# Mutations in an antibody Fv against an Amycolatopsis arida chitin-binding protein

The surface covered by the binder combined strands, a short helical segment and neighbouring loops of a chitin-binding protein from Amycolatopsis arida. The binder was an antibody Fv of heavy and light variable domains. All structures were modelled, and every effect on binding is a prediction drawn from them rather than a measurement.

Target sequence: MKTRMAGLWQAAQRDNRFTMNVYDQALHGADYYLVYITRQGFDPTRQSLRWSDFELVEEVGRTAPANNTRIDVDAGTRTGRHIVYTIWQASHMDQSYYLCSDVTFSGRR

Starting Fv: VH: EVQLVESGGGLVQPGGSLRLSCAASGYSINIRGIHWVRQAPGKGLEWIGGIFIVLDDTIFSPKFKGRFTISADTSKNTAYLQMNSLRAEDTAVYYCAREESPRRFAYWGQGTLVTVSS VL: DIQMTQSPSSLSASVGDRVTITCRASSSNDDSDLHWYQQKPGKAPKLLIYSTDNLESGVPSRFSGSRSGTDFTLTISSLQPEDFATYYCQQEDYDDEIYTFGQGTKVEIK

Numbering runs sequentially along each chain and follows no antibody scheme. Binder residues are marked heavy or light, and unmarked residues belong to the target. Each mutant was built on, and compared with, the baseline, meaning the best design up to that point.

## Heavy p.Ile31Val / light p.Tyr94Asn

Heavy p.Ile31Val / light p.Tyr94Asn caused a large predicted loss of affinity. Heavy Ile31, in CDR-H1, had rested against Tyr32 and Leu34. Light Tyr94, in CDR-L3, had lain against Arg39, Ser52 and Asp53, hydrogen bonding to Asp53 and, through its backbone, to Arg50. Both replacements were smaller and may have left these surfaces poorly covered, but the mutant could not be placed reliably, and their effects were inseparable.

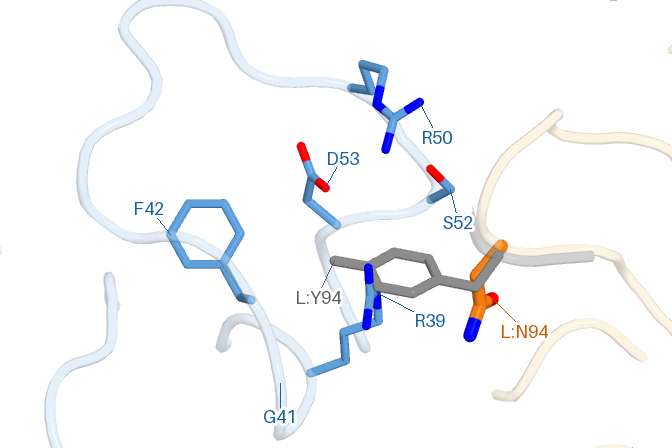
Light p.Tyr94Asn near Arg39, Arg50, Ser52 and Asp53, with the old side chain in gray, the new one in orange and target residues in blue. In every panel, a dashed line is a polar contact in that particular model; a bond that most other predictions lack is treated as absent in the text.

## Heavy p.Phe52Asn

Predicted affinity increased with heavy p.Phe52Asn, which became the baseline. In CDR-H2, the phenylalanine had packed against Trp51. Asparagine kept that contact and added a hydrogen bond to Tyr36. In CDR-H1, heavy Asn30 gained packing and a hydrogen bond with Tyr32, while heavy Arg32 reached Leu56. The smaller, polar side chain may have let both loops settle more closely.

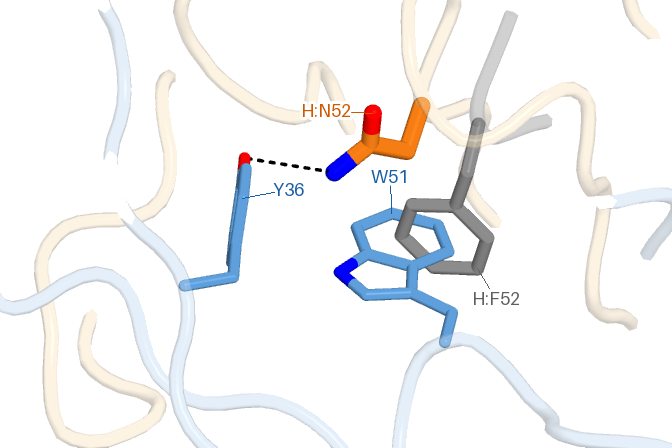
Heavy p.Phe52Asn beside Tyr36 and Trp51.

## Light p.Asp95Thr

Light p.Asp95Thr left predicted affinity essentially unchanged and was not retained. Both residues at this CDR-L3 position hydrogen bonded to Arg50 through the backbone, which suggested that the negative charge was dispensable. A contact between heavy Leu55 and Met1 disappeared at no evident cost.

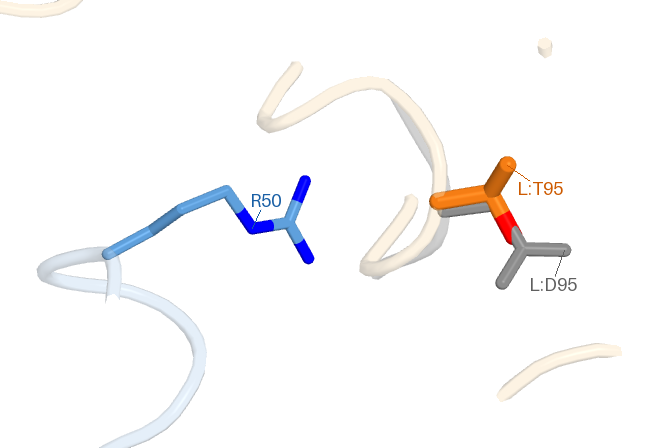
Light p.Asp95Thr next to Arg50.

## Heavy p.Ile51His / p.Glu99Met

Heavy p.Ile51His / p.Glu99Met was predicted to impair binding severely. Heavy Ile51 in CDR-H2 and heavy Glu99 in CDR-H3 had only grazed Trp51, and the mutant had no dependable binding orientation. Such marginal contacts did not explain the loss, although either residue might have supported the shape of its loop.

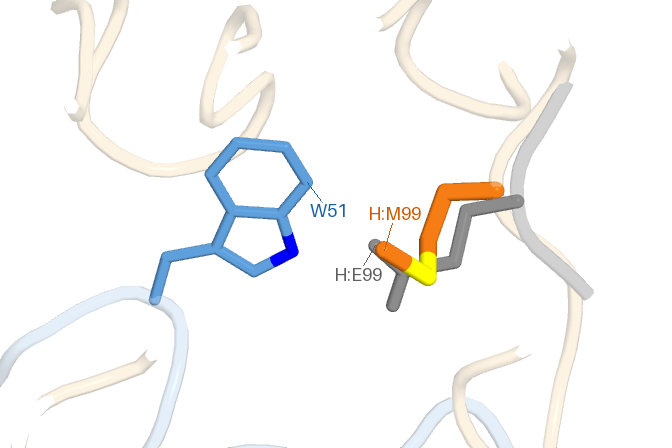
Heavy p.Glu99Met near Trp51, with the mutant superimposed on the earlier design's pose.

## Heavy p.Ile51Pro / light p.Tyr94Lys

Predicted affinity fell sharply with heavy p.Ile51Pro / light p.Tyr94Lys. The resulting model was too uncertain for contacts to be assigned. Lysine replaced the aromatic ring that had lain along Arg39, Ser52 and Asp53, introducing positive charge near Arg39 and Arg50. Proline could also have distorted the CDR-H2 backbone near Trp51, so either mutation might have been responsible.

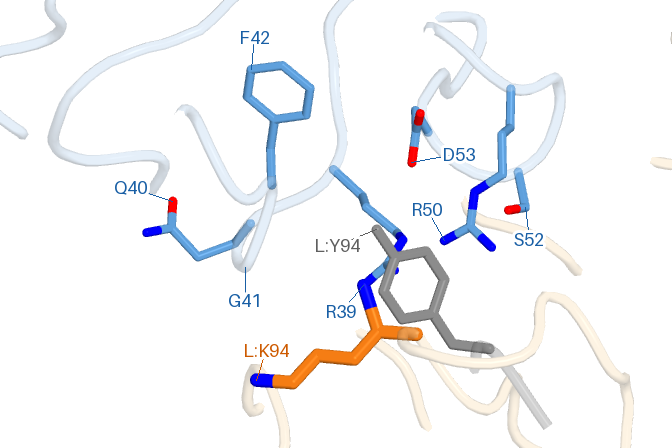
Light p.Tyr94Lys with Arg39, Arg50, Ser52 and Asp53.

## Heavy p.Ile31Thr / p.Arg32Tyr

A large predicted loss followed heavy p.Ile31Thr / p.Arg32Tyr. In the baseline, heavy Ile31 had covered Tyr32 and Leu34, while heavy Arg32 had touched Leu56 and formed a salt bridge with Glu59. No reliable complex emerged for the mutant. Tyrosine could not supply that charge pairing, a plausible cause, though the more polar threonine was introduced at the same time.

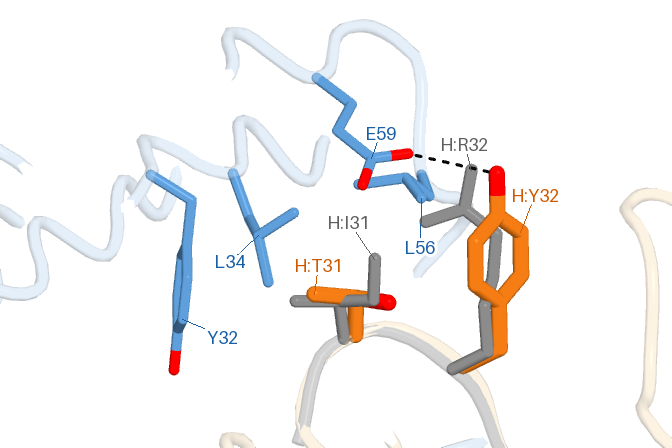
Heavy p.Ile31Thr / p.Arg32Tyr facing Tyr32, Leu34, Leu56 and Glu59.

## Heavy p.Arg103Leu

Heavy p.Arg103Leu greatly decreased predicted affinity. From CDR-H3, the arginine had packed against Trp51 and Ser52 and hydrogen bonded to the backbone of Trp51, Ser52 and Phe54. Leucine, whose side chain cannot form hydrogen bonds, made no lasting contact, suggesting that this site preferred a polar partner.

Hydrogen bonds from heavy Asn30 to Tyr32 and heavy Asn52 to Tyr36 also vanished, as did the salt bridge from light Glu92 to Arg39. A new hydrogen bond between heavy Glu99 and Trp51 did not compensate.

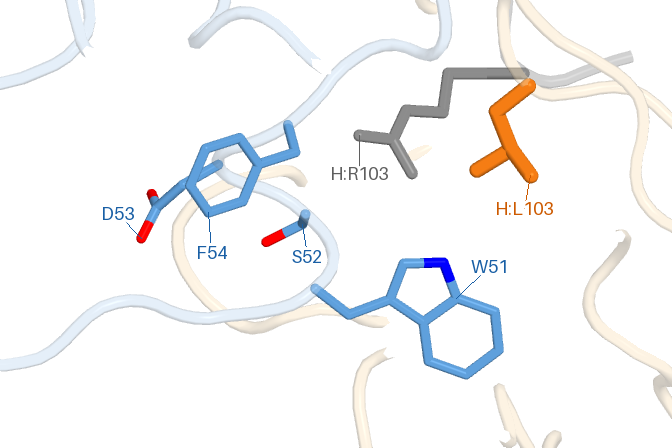
Heavy p.Arg103Leu alongside Trp51, Ser52, Asp53 and Phe54.

## Heavy p.Ser28Ile / p.Gly33Glu

With heavy p.Ser28Ile / p.Gly33Glu in CDR-H1, predicted affinity dropped steeply. The isoleucine reached Tyr32, where serine had made no stable contact, and heavy Ile31 gained contact with Glu59. However, the glutamate found no partner, whereas glycine had brushed Trp51. Heavy His35 and heavy Asn52 both lost their packing against Trp51, and the latter also lost its bond to Tyr36. A charged side chain in place of glycine may have disrupted the fit around the tryptophan, although it was not tested alone.

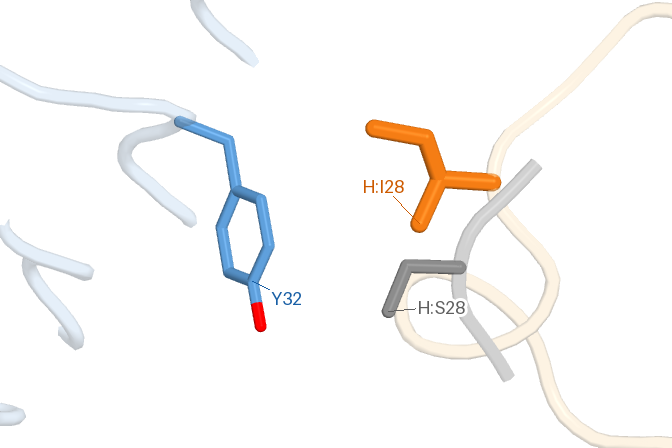
Heavy p.Ser28Ile beside Tyr32.

## Light p.Asp95Tyr

Light p.Asp95Tyr produced a large predicted loss. The backbone hydrogen bond to Arg50 survived, but heavy Asn30 lost its hold on Tyr32 and heavy Asn52 its bond to Tyr36. Because threonine had been tolerated here, bulk was a likelier cause than the missing charge, perhaps through a shift of the whole Fv.

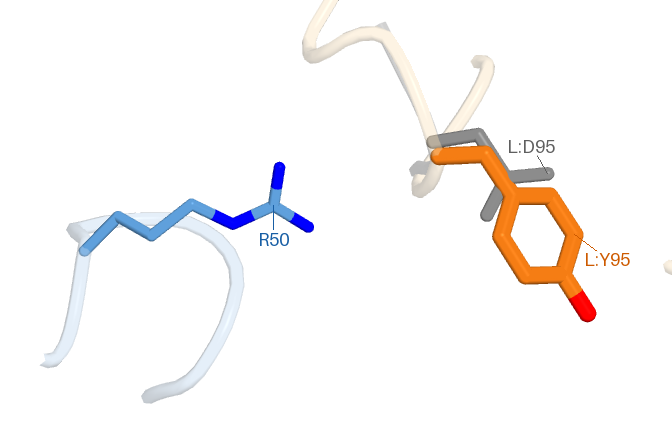
Light p.Asp95Tyr next to Arg50.

## Heavy p.Asp56Gly / light p.Tyr94Phe

Heavy p.Asp56Gly / light p.Tyr94Phe was predicted to weaken binding greatly. Glycine removed only faint CDR-H2 contacts with Met1 and Lys2. Phenylalanine preserved the packing against Arg39 and the backbone bond to Arg50, but lost Ser52 and Asp53, including the hydrogen bond to the latter. Heavy Asn30 stopped packing against Tyr32, and light Glu92 lost its salt bridge with Arg39. The pattern pointed to a role for the tyrosine hydroxyl, though added flexibility from glycine could have contributed.

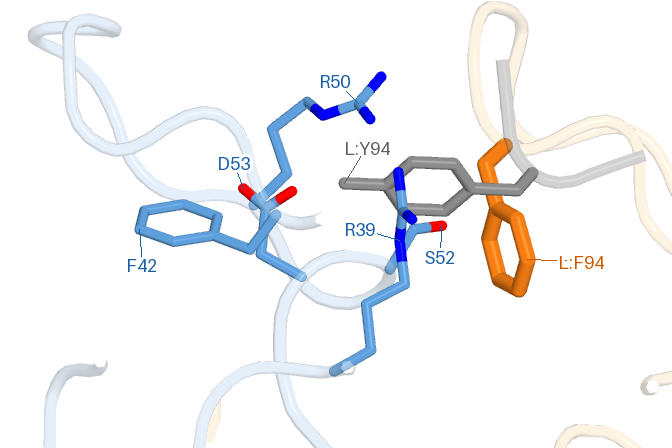
Light p.Tyr94Phe among Arg39, Phe42, Arg50, Ser52 and Asp53.

## Heavy p.Glu99Tyr

Heavy p.Glu99Tyr alone brought a large decrease in predicted affinity. The glutamate had made only marginal contact with Trp51, yet its replacement left no credible placement for the Fv. The contacts offered little explanation, but the position may have required a carboxylate or lacked room for a ring.

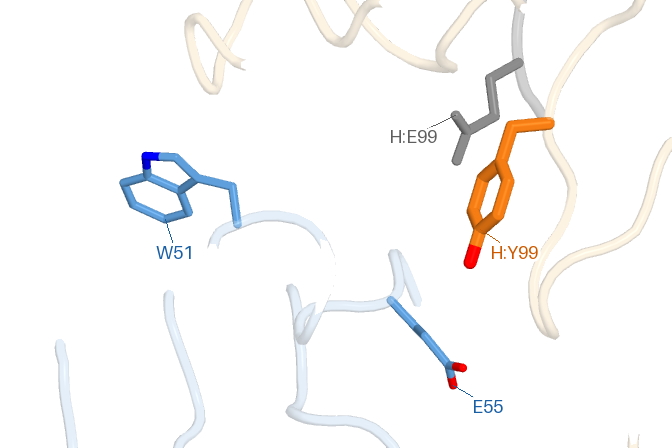
Heavy p.Glu99Tyr near Trp51 and Glu55.

## Heavy p.Asn30Leu / light p.Glu92Thr

Predicted affinity fell far below the baseline with heavy p.Asn30Leu / light p.Glu92Thr. Heavy Asn30 had packed against and hydrogen bonded to Tyr32. Light Glu92, in CDR-L3, had formed a salt bridge with Arg39 and a hydrogen bond with Ser52. Leucine lacked the amide and threonine the charge, so polar pairing was probably compromised in both chains, but the model was too uncertain to show this.

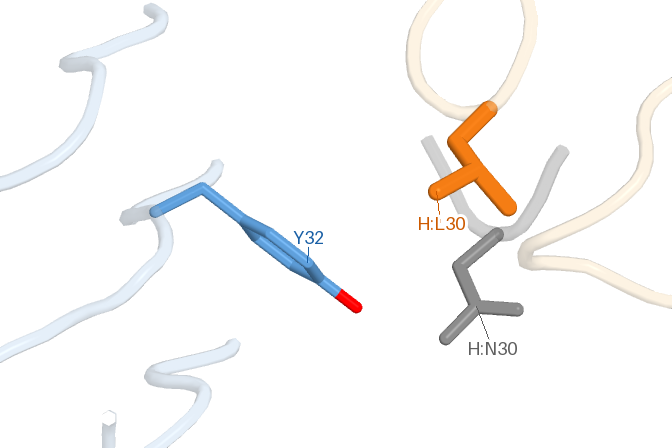
Heavy p.Asn30Leu beside Tyr32.

## Heavy p.Gly50Leu / p.Glu99Ile

Heavy p.Gly50Leu / p.Glu99Ile also gave a large predicted loss. Both original residues had lain just within reach of Trp51, and no trustworthy complex was obtained. Leucine may have crowded the base of CDR-H2. Alternatively, losing the glutamate may have sufficed, since every mutant lacking heavy Glu99 had fared poorly.

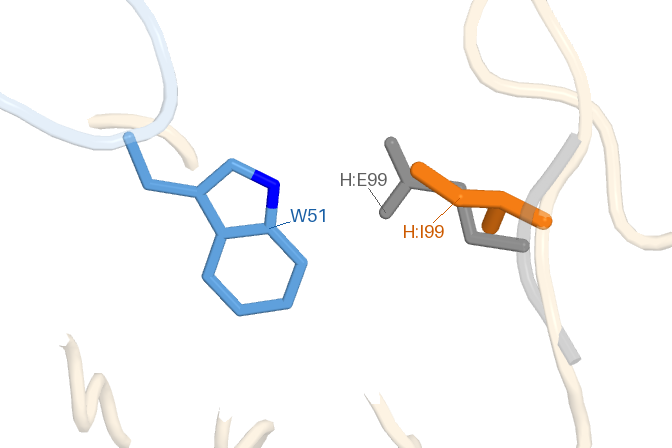
Heavy p.Glu99Ile near Trp51, with the mutant overlaid on the earlier design's pose.

## Heavy p.Ile31Thr / p.Arg103His

Heavy p.Ile31Thr / p.Arg103His was predicted to improve binding, and both mutations entered the baseline. Threonine kept the packing against Tyr32 and Leu34, which implicated heavy p.Arg32Tyr in the earlier loss involving this threonine. Histidine remained against Ser52 but gave up the arginine's hydrogen bonds to the target backbone. Heavy Ser101 gained contact with Glu55, while the bond from heavy Asn52 to Tyr36 and the salt bridge from light Glu92 to Arg39 were lost.

These contacts did not readily explain the gain, and neither mutation could be credited alone. Histidine, polar unlike leucine and mostly uncharged unlike arginine, may have suited a site close to Arg39.

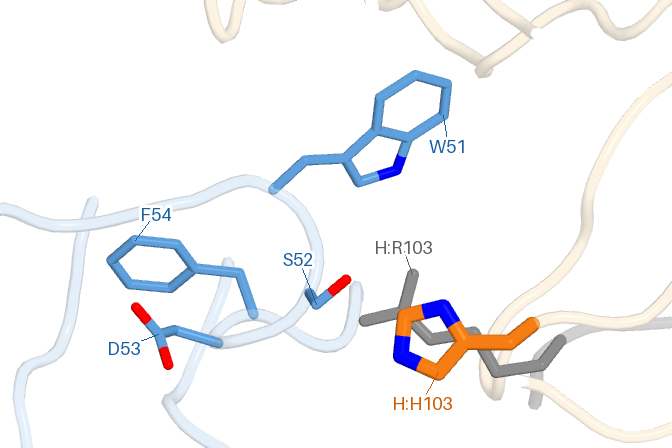
Heavy p.Arg103His alongside Trp51, Ser52, Asp53 and Phe54.

## Heavy p.Ser28Asn / light p.Asp96Asn

Predicted affinity rose with heavy p.Ser28Asn / light p.Asp96Asn, and both were retained. Heavy Asn28 only skimmed Tyr32, as serine had in this baseline. Light Asn96, in CDR-L3, just reached Arg50, where aspartate had made no stable contact.

The clearer changes lay elsewhere. Heavy Glu99 hydrogen bonded to Trp51, heavy His103 bonded to Arg39 and the Phe54 backbone, and light Asp33 was no longer close to the similarly charged Glu55. The benefit therefore appeared indirect and could not be assigned to either mutation.

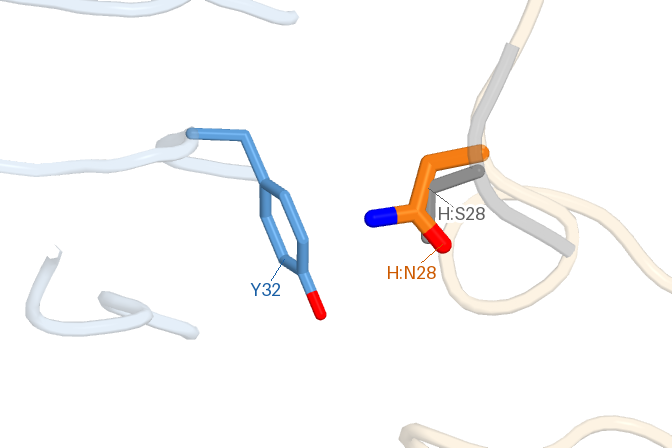
Heavy p.Ser28Asn beside Tyr32.

## The resulting design

The best design carried heavy p.Ser28Asn / p.Ile31Thr / p.Phe52Asn / p.Arg103His and light p.Asp96Asn. Its predicted affinity was far above that of the starting Fv, and its interface was modelled with confidence.

Final Fv: VH: EVQLVESGGGLVQPGGSLRLSCAASGYNINTRGIHWVRQAPGKGLEWIGGINIVLDDTIFSPKFKGRFTISADTSKNTAYLQMNSLRAEDTAVYYCAREESPHRFAYWGQGTLVTVSS VL: DIQMTQSPSSLSASVGDRVTITCRASSSNDDSDLHWYQQKPGKAPKLLIYSTDNLESGVPSRFSGSRSGTDFTLTISSLQPEDFATYYCQQEDYDNEIYTFGQGTKVEIK

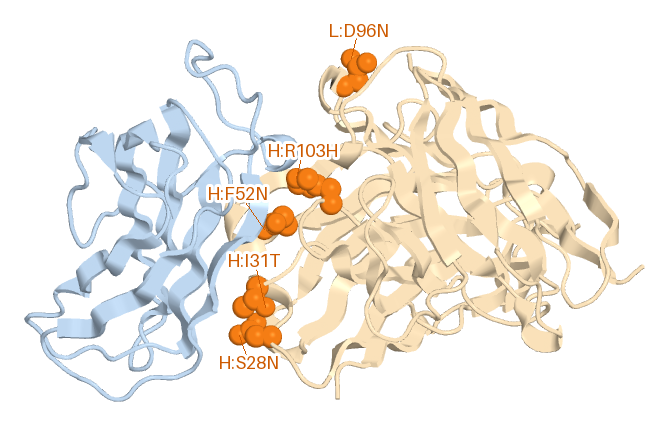
The whole final complex, with the target in pale blue, the binder in pale orange and side chains that differ from the start as orange spheres.

## What the predictions favored on this surface

The predictions favored close packing around Trp51, supplied by heavy His35, Asn52, Leu55, Asp57, Ile59 and Glu99. Asparagine was preferred to phenylalanine at heavy 52, and glutamate at heavy 99. The patch of Tyr32, Leu34 and Ile87 was covered by compact side chains, heavy Thr31 and Val54, with heavy Asn30 hydrogen bonding to Tyr32.

Polar partners suited the remaining surface. Heavy Arg32 paired with Glu59, and light Asp33 and Glu92 with Arg39. Heavy 103 favored a hydrogen-bonding side chain, histidine in the best design. Light Tyr94 offered both a ring and a hydroxyl near Arg39 and Asp53, light Glu97 engaged Arg50 and Ser52, and light 95 accepted a small aspartate or threonine.

The clearest choices to avoid were leucine at heavy 103 and tyrosine at heavy 99 or light 95. Paired mutations also argued, less directly, against replacing light Tyr94, heavy Arg32 or heavy Ile51, and against enlarging heavy Gly33 or Gly50.